A tryptophan on one of the target's helices lies at the heart of this binding site, among alanines and larger nonpolar residues, with charged side chains around the rim. The target is a putative TetR family transcriptional regulator from Streptomyces sp. SN-593, possibly a single domain of it.

Target sequence: MRMTTELRRASVLRSAVREFSGGGFHGTSTVAIARGAKVSQSYLFRFFPSKKAIFLAASAQCVDQIADSLRAAARGLAGDTAMRAMWRAWEAMVEDRALPMMLAQTCAAAAGDPDIARHAAGGWDRLWVAAAEASGMPEPDVARFFAHAMLGVFLVPVDVAADHGRHALSGTSADFRHSLPPGPCGPPGPGGPPTTPTDTRPRYQEPQEQTCPPSAPRSD

The starting design is a 66-residue, two-helix minibinder: MSEYEQGLEELEELFGRFFRARRESRDRRGAAEDEEEREAVDEAFDAYLAEMMREFREILERYFLP

Backbone model:
Amino acid sequence: MRMTTELRRASVLRSAVREFSGGGFHGTSTVAIARGAKVSQSYLFRFFPSKKAIFLAASAQCVDQIADSLRAAARGLAGDTAMRAMWRAWEAMVEDRALPMMLAQTCAAAAGDPDIARHAAGGWDRLWVAAAEASGMPEPDVARFFAHAMLGVFLVPVDVAADHGRHALSGTSADFRHSLPPGPCGPPGPGGPPTTPTDTRPRYQEPQEQTCPPSAPRSD
Amino acid sequence: MSEYEQGLEELEELFGRFFRARRESRDRRGAAEDEEEREAVDEAFDAYLAEMMREFREILERYFLP
Repeated sequence: MRMTTELRRASVLRSAVREFSGGGFHGTSTVAIARGAKVSQSYLFRFFPSKKAIFLAASAQCVDQIADSLRAAARGLAGDTAMRAMWRAWEAMVEDRALPMMLAQTCAAAAGDPDIARHAAGGWDRLWVAAAEASGMPEPDVARFFAHAMLGVFLVPVDVAADHGRHALSGTSADFRHSLPPGPCGPPGPGGPPTTPTDTRPRYQEPQEQTCPPSAPRSD
Repeated sequence: MSEYEQGLEELEELFGRFFRARRESRDRRGAAEDEEEREAVDEAFDAYLAEMMREFREILERYFLP
């Protein structure tokens, strides 16, 4: 049985995601990656000129898989319903660990390496676009989704904080909104506190009513 | 407001700023007329990323990690 070059490359990246998700950039050996992909280490380096090149490719594949899962979860849905479905898909990915942990390892490695940081930023941008387009929700709601999602990624490896954070993040989209204070939903602009974000109306309730004002989640 | 809620508010603000800065950088890069301009846009965004990653870490350490 012969595998095409594309199939072997994909197998390498699947192995890389699993190994890097557990060991991080520095704690992962290319020997282990090659073994998991059933190729030699020298064959591995014919595709990827360095361990860093493998890491960046694995990170990009992780981002694409997460984006695809969010889009699939929201298919045929809009507004709050789509956001809740995306959150359930995210929770399932956290349970499986490999993809969210790869995001965490990418962020950890980015602190000391501007190339990794640029790739991480590109990945977060693609995830943002996927979530915003799939849900149709305005930037404040998408930013809140990401704040909760990324917090969960970093709290899972830390047992004490994970219990506290996971409890807060395991709710519905309505719980998601109610557990957050009102706040700005994008980069500071000339607009001030009196403007509501154009795409979301606040559903402020006592005392946690405020989400960013919606333009109307009714566009489902 | 609890420290947990304050930390979440800061994360929301951070990610909101990040995605807008990324969009602005892409727009400026796409409008650039030569490679020197594209490199300058990329270098400015790299500097922003370094600062943003530090802020993210600080928020985690301040509000969410022991």

All structures and binding effects here are inferred by computation, not measured.

That tryptophan, Trp124, initially touches the binder's Phe15, Phe18 and Phe19 on helix 1, and Met52 and Met53 on helix 2. Throughout, residues numbered above 100 are the target's and the rest are the binder's. Each variant is built from and compared with the reference, the best design so far.

## Variant 1

What happens with aspartate in place of Glu5 and lysine in place of Glu9?

Prediction: The pair is expected to be harmless, but is not kept. Neither helix 1 position steadily touches the target before or after, which may explain why a charge reversal is tolerated. The pose shifts, and Phe19 trades Trp124, Asp125 and Phe146 for Glu139.

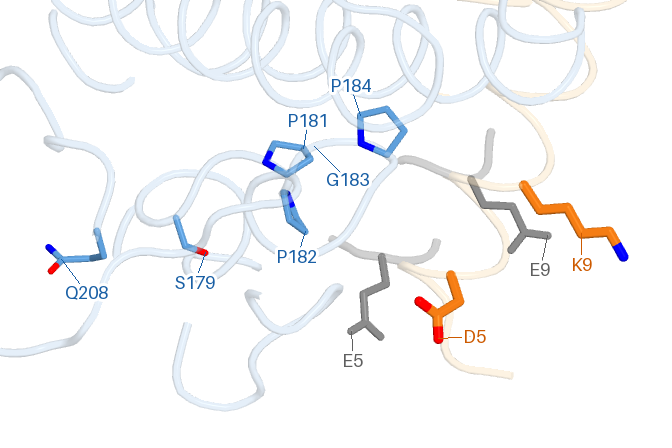
Aspartate and lysine in place of Glu5 and Glu9, with old side chains gray, new ones orange and target residues, including Pro181 and Pro184, blue. Dashes in these pictures mark polar contacts in a single prediction; a bond that most other predictions lack is treated as absent in the text.

## Variant 2

How does valine in place of Leu11 fare with glutamine in place of Arg22?

Prediction: The variant is expected to be a weaker binder. In the reference, these helix 1 residues meet Ala147 and Leu151 (Leu11) and Asp125 (Arg22). Shorter side chains may not reach, though the variant cannot be placed reliably enough to tell.

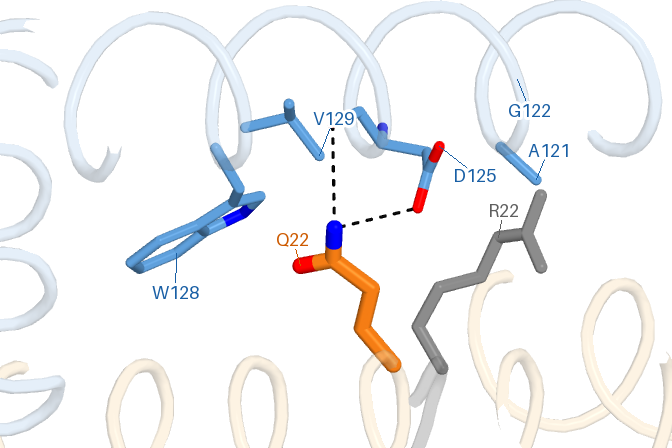
Glutamine in place of Arg22, with target Asp125 and Trp128.

## Variant 3

What follows from tyrosine in place of Leu8 and valine in place of Arg17?

Prediction: Binding is less likely, by the model. Leu8 lies against His148 and Leu151, whereas Arg17, also on helix 1, has no steady partner. A bulky tyrosine may fit poorly, but no dependable pose confirms this.

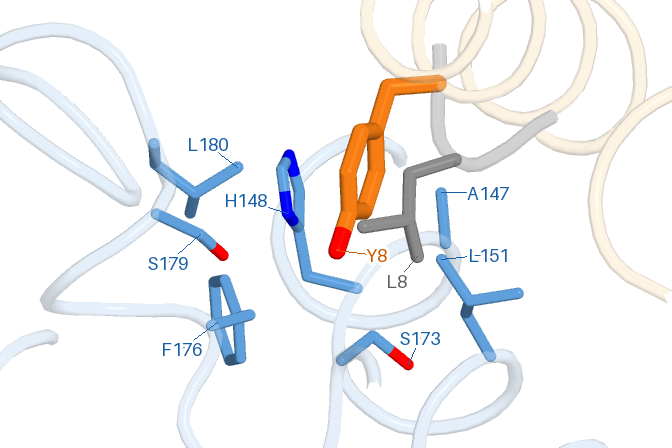
Tyrosine in place of Leu8, with target His148 and Leu151.

## Variant 4

What about aspartate in place of Glu12 and proline in place of Leu65?

Prediction: This variant comes out far behind. Glu12 on helix 1 forms a salt bridge with Arg144, and Leu65 in the terminal loop touches Val158. Aspartate keeps the charge with less reach, while proline restricts the backbone. Either could matter, and the new pose is uncertain.

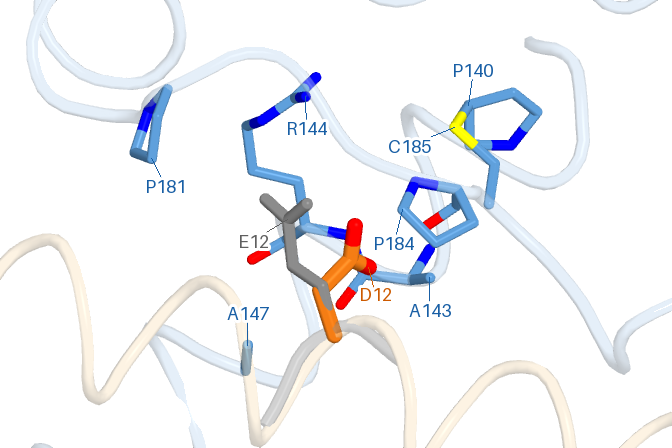
Aspartate in place of Glu12, laid onto the reference pose with target Arg144 and Ala147.

## Variant 5

How does the binder respond to methionine in place of Glu5 and isoleucine in place of Phe19?

Prediction: The substitutions are expected to weaken binding. Glu5 has no regular partner, but Phe19 contacts Trp124, Asp125, Trp128 and Phe146. Branched isoleucine may suit that aromatic patch poorly, although its own contacts cannot be assigned.

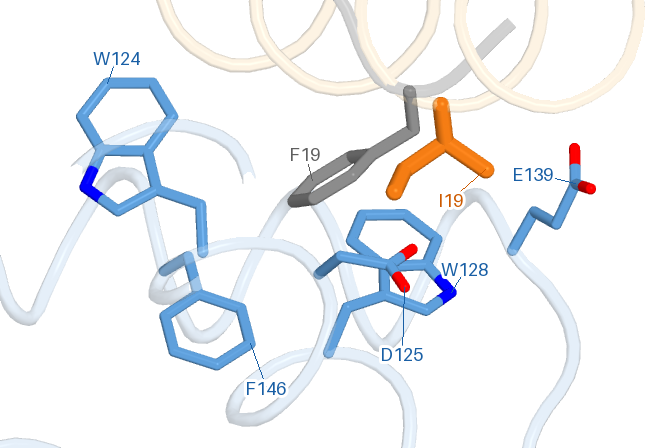
Isoleucine in place of Phe19, with target Trp124, Trp128 and Phe146.

## Variant 6

What comes of isoleucine in place of Arg22 and phenylalanine in place of Arg57?

Prediction: This is expected to be a much stronger binder, and it becomes the reference. Ile22 keeps the Asp125 contact and adds Ala121. On helix 2, Arg57 only grazes Ala108 and Ala111, whereas Phe57 rests against Ala108 and Phe154. As the pose shifts, Met52 and Met53 leave Trp124, and Met53 meets Ala111. Nonpolar side chains probably cover these surfaces better than arginine, though neither substitution can be credited alone.

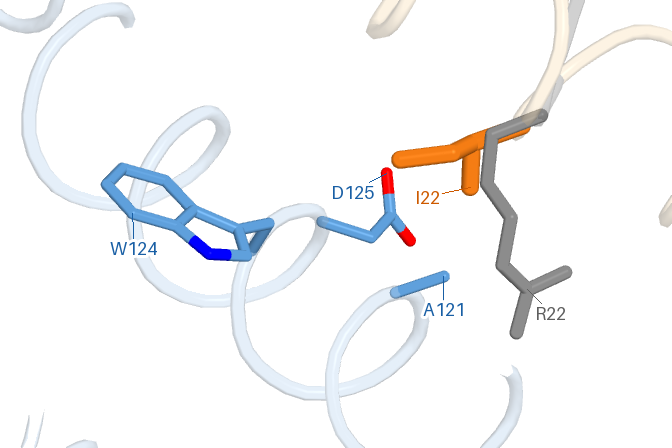
Isoleucine in place of Arg22, with target Ala121 and Asp125 and the old binder laid onto the new pose.

## Variant 7

What does proline in place of both Met1 and Glu3 do?

Prediction: Modelled binding is about the same, and the reference stays. The pose moves, but neither position holds the target before or after. Proline is often tolerated at the very start of a helix, which may apply here.

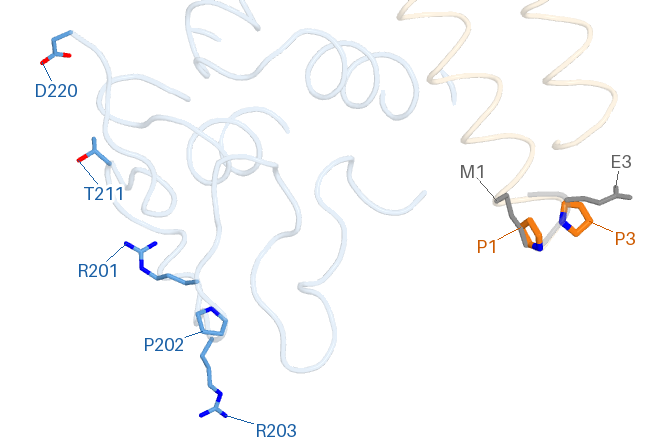
Prolines in place of Met1 and Glu3, with target Arg201, Pro202 and Arg203.

## Variant 8

How do alanine in place of Leu8 and asparagine in place of Leu11 compare with the reference?

Prediction: Together they are expected to be very harmful. Both leucines cover Leu151, and Leu8 also touches His148. One small and one polar replacement would plausibly strip away this hydrophobic cover, though no trustworthy pose emerges.

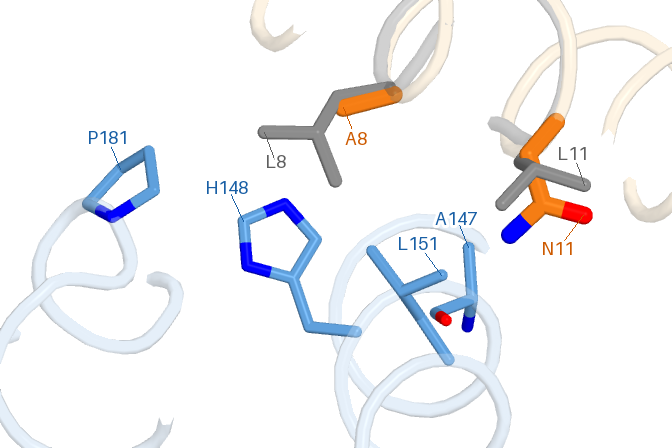
Alanine and asparagine in place of Leu8 and Leu11, laid onto the reference pose with target His148 and Leu151.

## Variant 9

What is the effect of tyrosine in place of Gly16 and tryptophan in place of Phe64?

Prediction: The variant comes out behind. On helix 1, Gly16 only brushes Glu139 and Ala143, while Tyr16 lies against both and Pro140. On helix 2, Trp64 keeps Leu151 and adds Leu155. However, the binder shifts, and although Phe57 gains Cys107, Phe18 and Ile22 lose Ala121. The added bulk may disturb packing elsewhere.

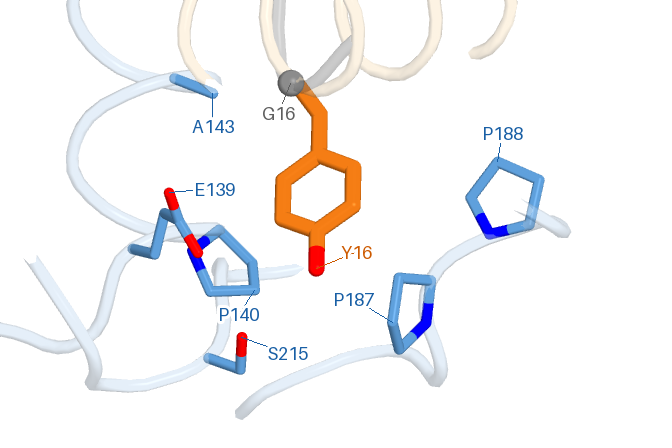
Tyrosine in place of Gly16, with target Glu139, Pro140 and Ala143 and the old binder laid onto the new pose.

## Variant 10

What happens with tyrosine in place of Phe15 and arginine in place of Phe19?

Prediction: By the model, binding is far less likely. Tyr15 retains Trp124, Ala147 and Met150 but loses Ala143 and Phe146. Arg19 keeps Trp128 and forms a salt bridge with Asp125, giving up Trp124, Ala143 and Phe146. Arg20 also loses its bridge to Glu139. Polar groups seem ill suited to this hydrophobic center.

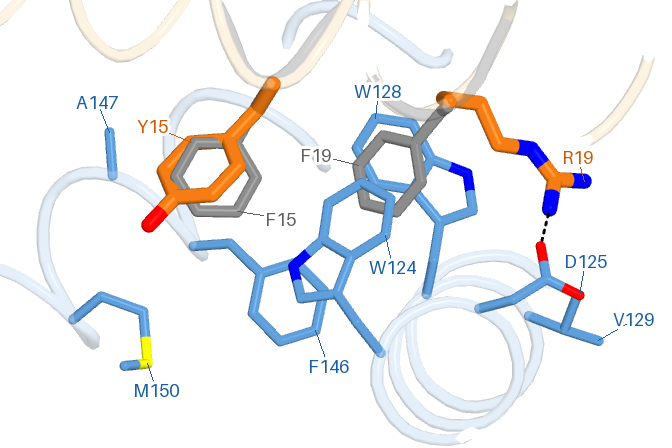
Tyrosine and arginine in place of Phe15 and Phe19, with target Trp124 and Asp125 and the old binder laid onto the new pose.

## Variant 11

How does alanine in place of Leu11 fare with histidine in place of Phe57?

Prediction: A much weaker binder is expected. Ala11 still touches Leu151, with less surface to offer. His57 loses Ala108 and only skims Phe154, and Met53 leaves Ala111. Phe56 gains Met150 and Leu151, apparently too little to offset thinner hydrophobic packing at both substituted positions.

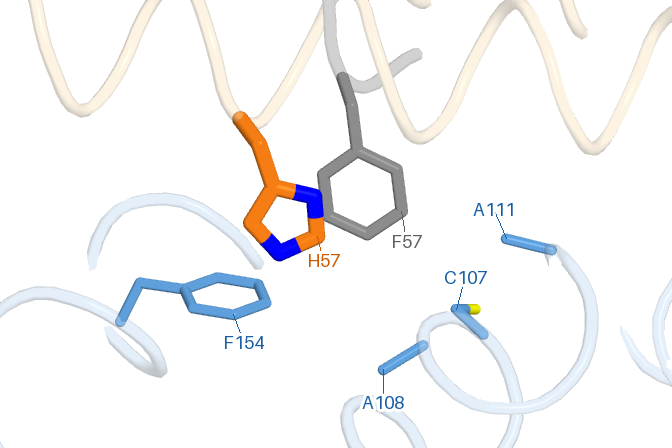
Histidine in place of Phe57, with target Ala108 and Phe154.

## Variant 12

What about arginine in place of Glu3 and leucine in place of Phe64?

Prediction: The pair is computed to weaken binding. The pose shifts, yet position 3 still has no steady partner and Leu64 retains Leu151. These contacts do not explain the decline.

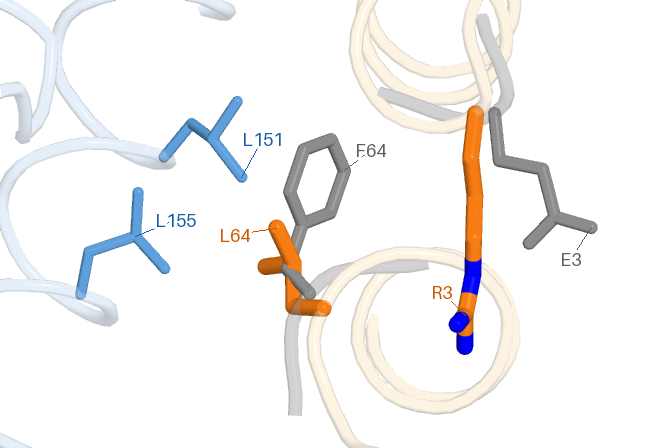
Arginine and leucine in place of Glu3 and Phe64, with target Leu151 and Leu155 and the old binder laid onto the new pose.

## Variant 13

What follows from glycine in place of Asp46 and phenylalanine in place of Leu49?

Prediction: The variant comes out ahead, and both helix 2 substitutions carry forward. Gly46 gives up a salt bridge with Arg118 and only grazes Pro114 and Ala117. Where Leu49 meets Ala117 and Ala121, Phe49 spreads across Cys107, Ala110, Ala117 and Ala120. In the shifted pose, Glu43 reaches Pro114 and Ala50 reaches Ala111. The target's small side chains plausibly leave room for a broad ring, though glycine may contribute too.

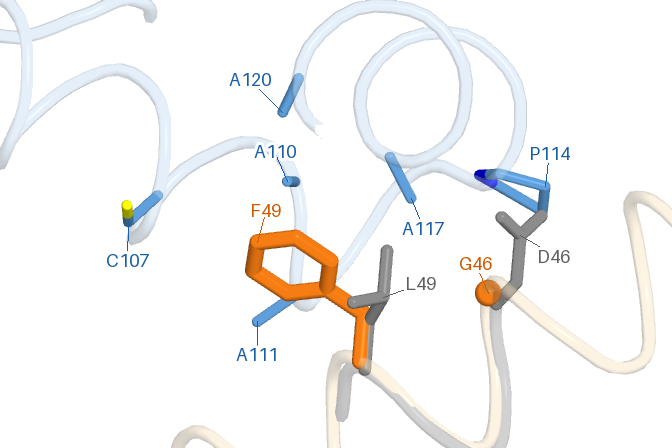
Glycine and phenylalanine in place of Asp46 and Leu49, with target Ala110, Ala117 and Ala120 and the old binder laid onto the new pose.

## Variant 14

What do isoleucine in place of Glu43 and tryptophan in place of Phe64 do?

Prediction: They are expected to be harmless, and the reference stands. Ile43 on helix 2 loses Pro114 and merely brushes Arg118, while Trp64 again adds Leu155 to Leu151. This tolerance hints that Tyr16 is the liability in variant 9, although the references differ.

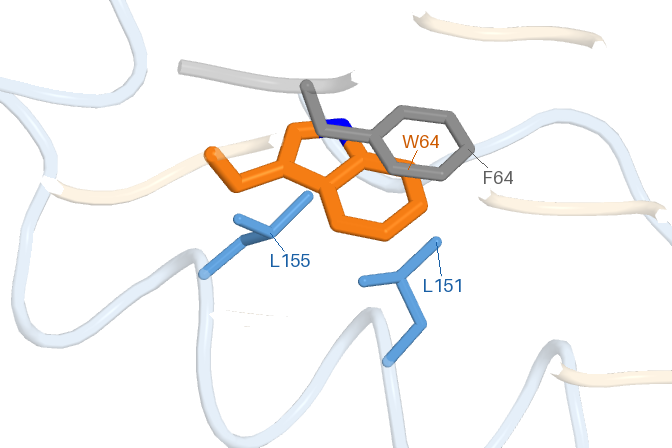
Tryptophan in place of Phe64, with target Leu151 and Leu155.

## Variant 15

How does the binder respond to methionine in place of Leu8 and glycine in place of Phe19?

Prediction: The pair is expected to strengthen binding, giving a new reference. Leu8 by now touches only His148, whereas Met8 also reaches Ala147 and Leu151. Gly19 surrenders the ring's packing against Trp124, Trp128, Ala143 and Phe146, but the binder resettles: Phe15 and Phe18 gain Trp128, and Arg20 makes a backbone hydrogen bond with Glu139. Removing the side chain may let neighboring rings move in, as isoleucine or arginine might not.

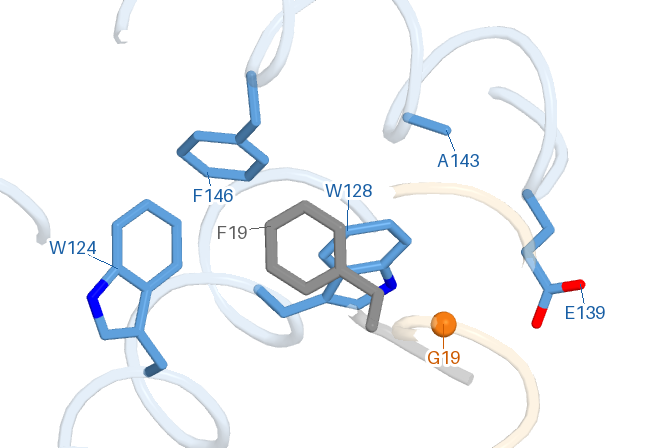
Glycine in place of Phe19, with target Trp124, Trp128 and Phe146.

## Variant 16

What comes of arginine in place of Leu11 and tyrosine in place of Arg54?

Prediction: The model makes binding far less likely. Leu11 rests on Leu151, while Arg54 on helix 2 touches Ala111 and hydrogen-bonds to its backbone. Putting charge beside Leu151 or losing that bond could be costly, but the variant has no reliable pose.

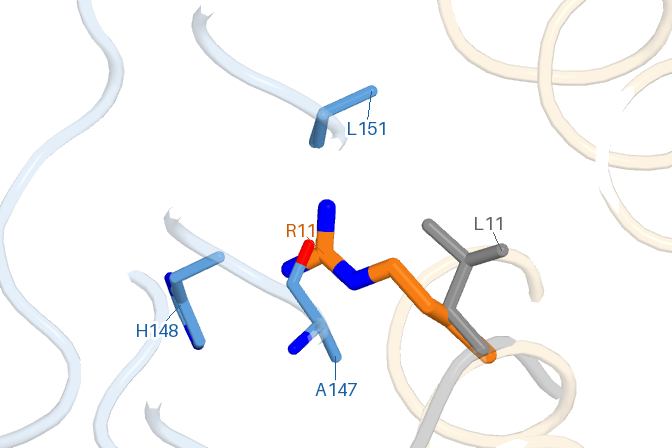
Arginine in place of Leu11, laid onto the reference pose with target Ala147 and Leu151.

## Variant 17

What is the effect of leucine in place of Met8 and valine in place of Phe45?

Prediction: The variant comes out about level and is not adopted. Leu8 retains only His148, while Val45 on helix 2 keeps Ala121. A few other contacts lapse, including Phe15 with Trp128. Methionine thus seems dispensable, suggesting without proving that Gly19 matters in variant 15.

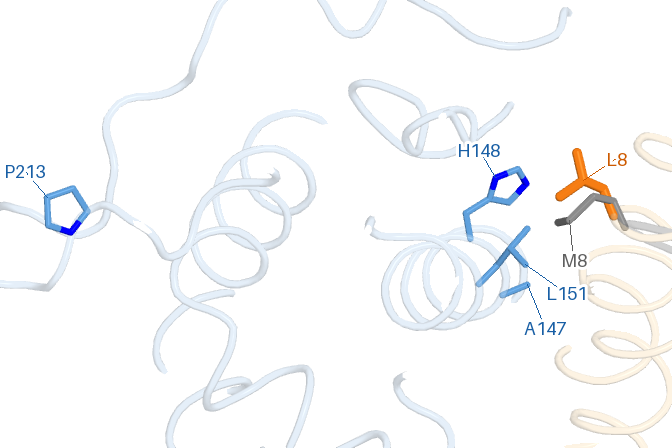
Leucine in place of Met8, with target Ala147, His148 and Leu151.

## Variant 18

What happens with glutamate in place of Asp42 and tryptophan in place of Phe57?

Prediction: Computed binding hardly changes, so neither is kept. Glu42 on helix 2 preserves the charge and the Arg118 contact. As the pose shifts, Trp57 exchanges Cys107, Ala108 and Phe154 for Pro188 and Pro193, which may offer a substitute nonpolar surface.

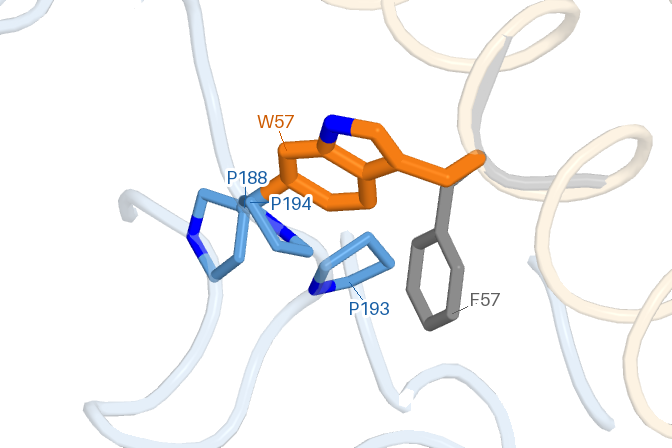
Tryptophan in place of Phe57, with target Pro188 and Pro193 and the old binder laid onto the new pose.

## What the target wants

The best design overall is variant 15, predicted to be a much stronger binder than the start. It carries Ile22 and Phe57, Gly46 and Phe49, and Met8 and Gly19.

Final sequence: MSEYEQGMEELEELFGRFGRAIRESRDRRGAAEDEEEREAVDEAFGAYFAEMMREFFEILERYFLP

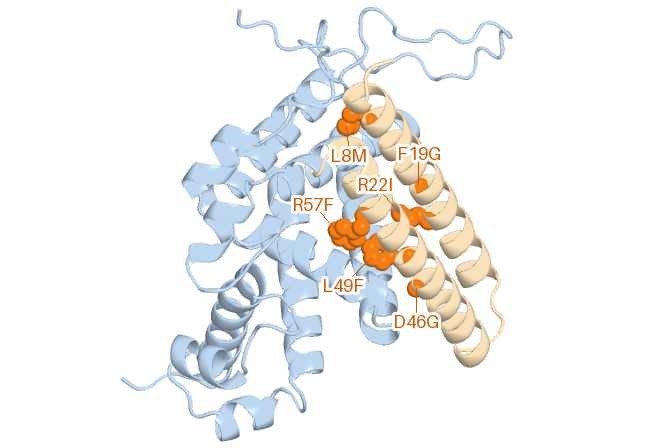
The final complex, with the target pale blue, the binder pale orange and side chains that differ from the start as orange spheres.

The predictions favor a hydrophobic face spanning both binder helices, although paired substitutions leave individual roles inferred. On helix 1, that means phenylalanines at 15 and 18 against Trp124 and Trp128, with glycine at 19 and isoleucine at 22 alongside. Near His148 and Leu151, they favor leucine or methionine at 8 and leucine at 11. On helix 2, they favor aromatic rings at 49 over the alanine-rich patch, at 57 near Ala108 and Phe154, and at 64 against Leu151, with Phe56 and Leu60 also covering Phe154.

Around the rim, the favored design keeps salt bridges from Glu12 to Arg144, Arg23 to Glu139 and Arg26 to Asp125, plus the hydrogen bond from Arg54 to Ala111. The predictions disfavor variants that shrink Leu11, bring polar groups to positions 11, 15, 19 or 57, or put tyrosine at 8, 16 or 54.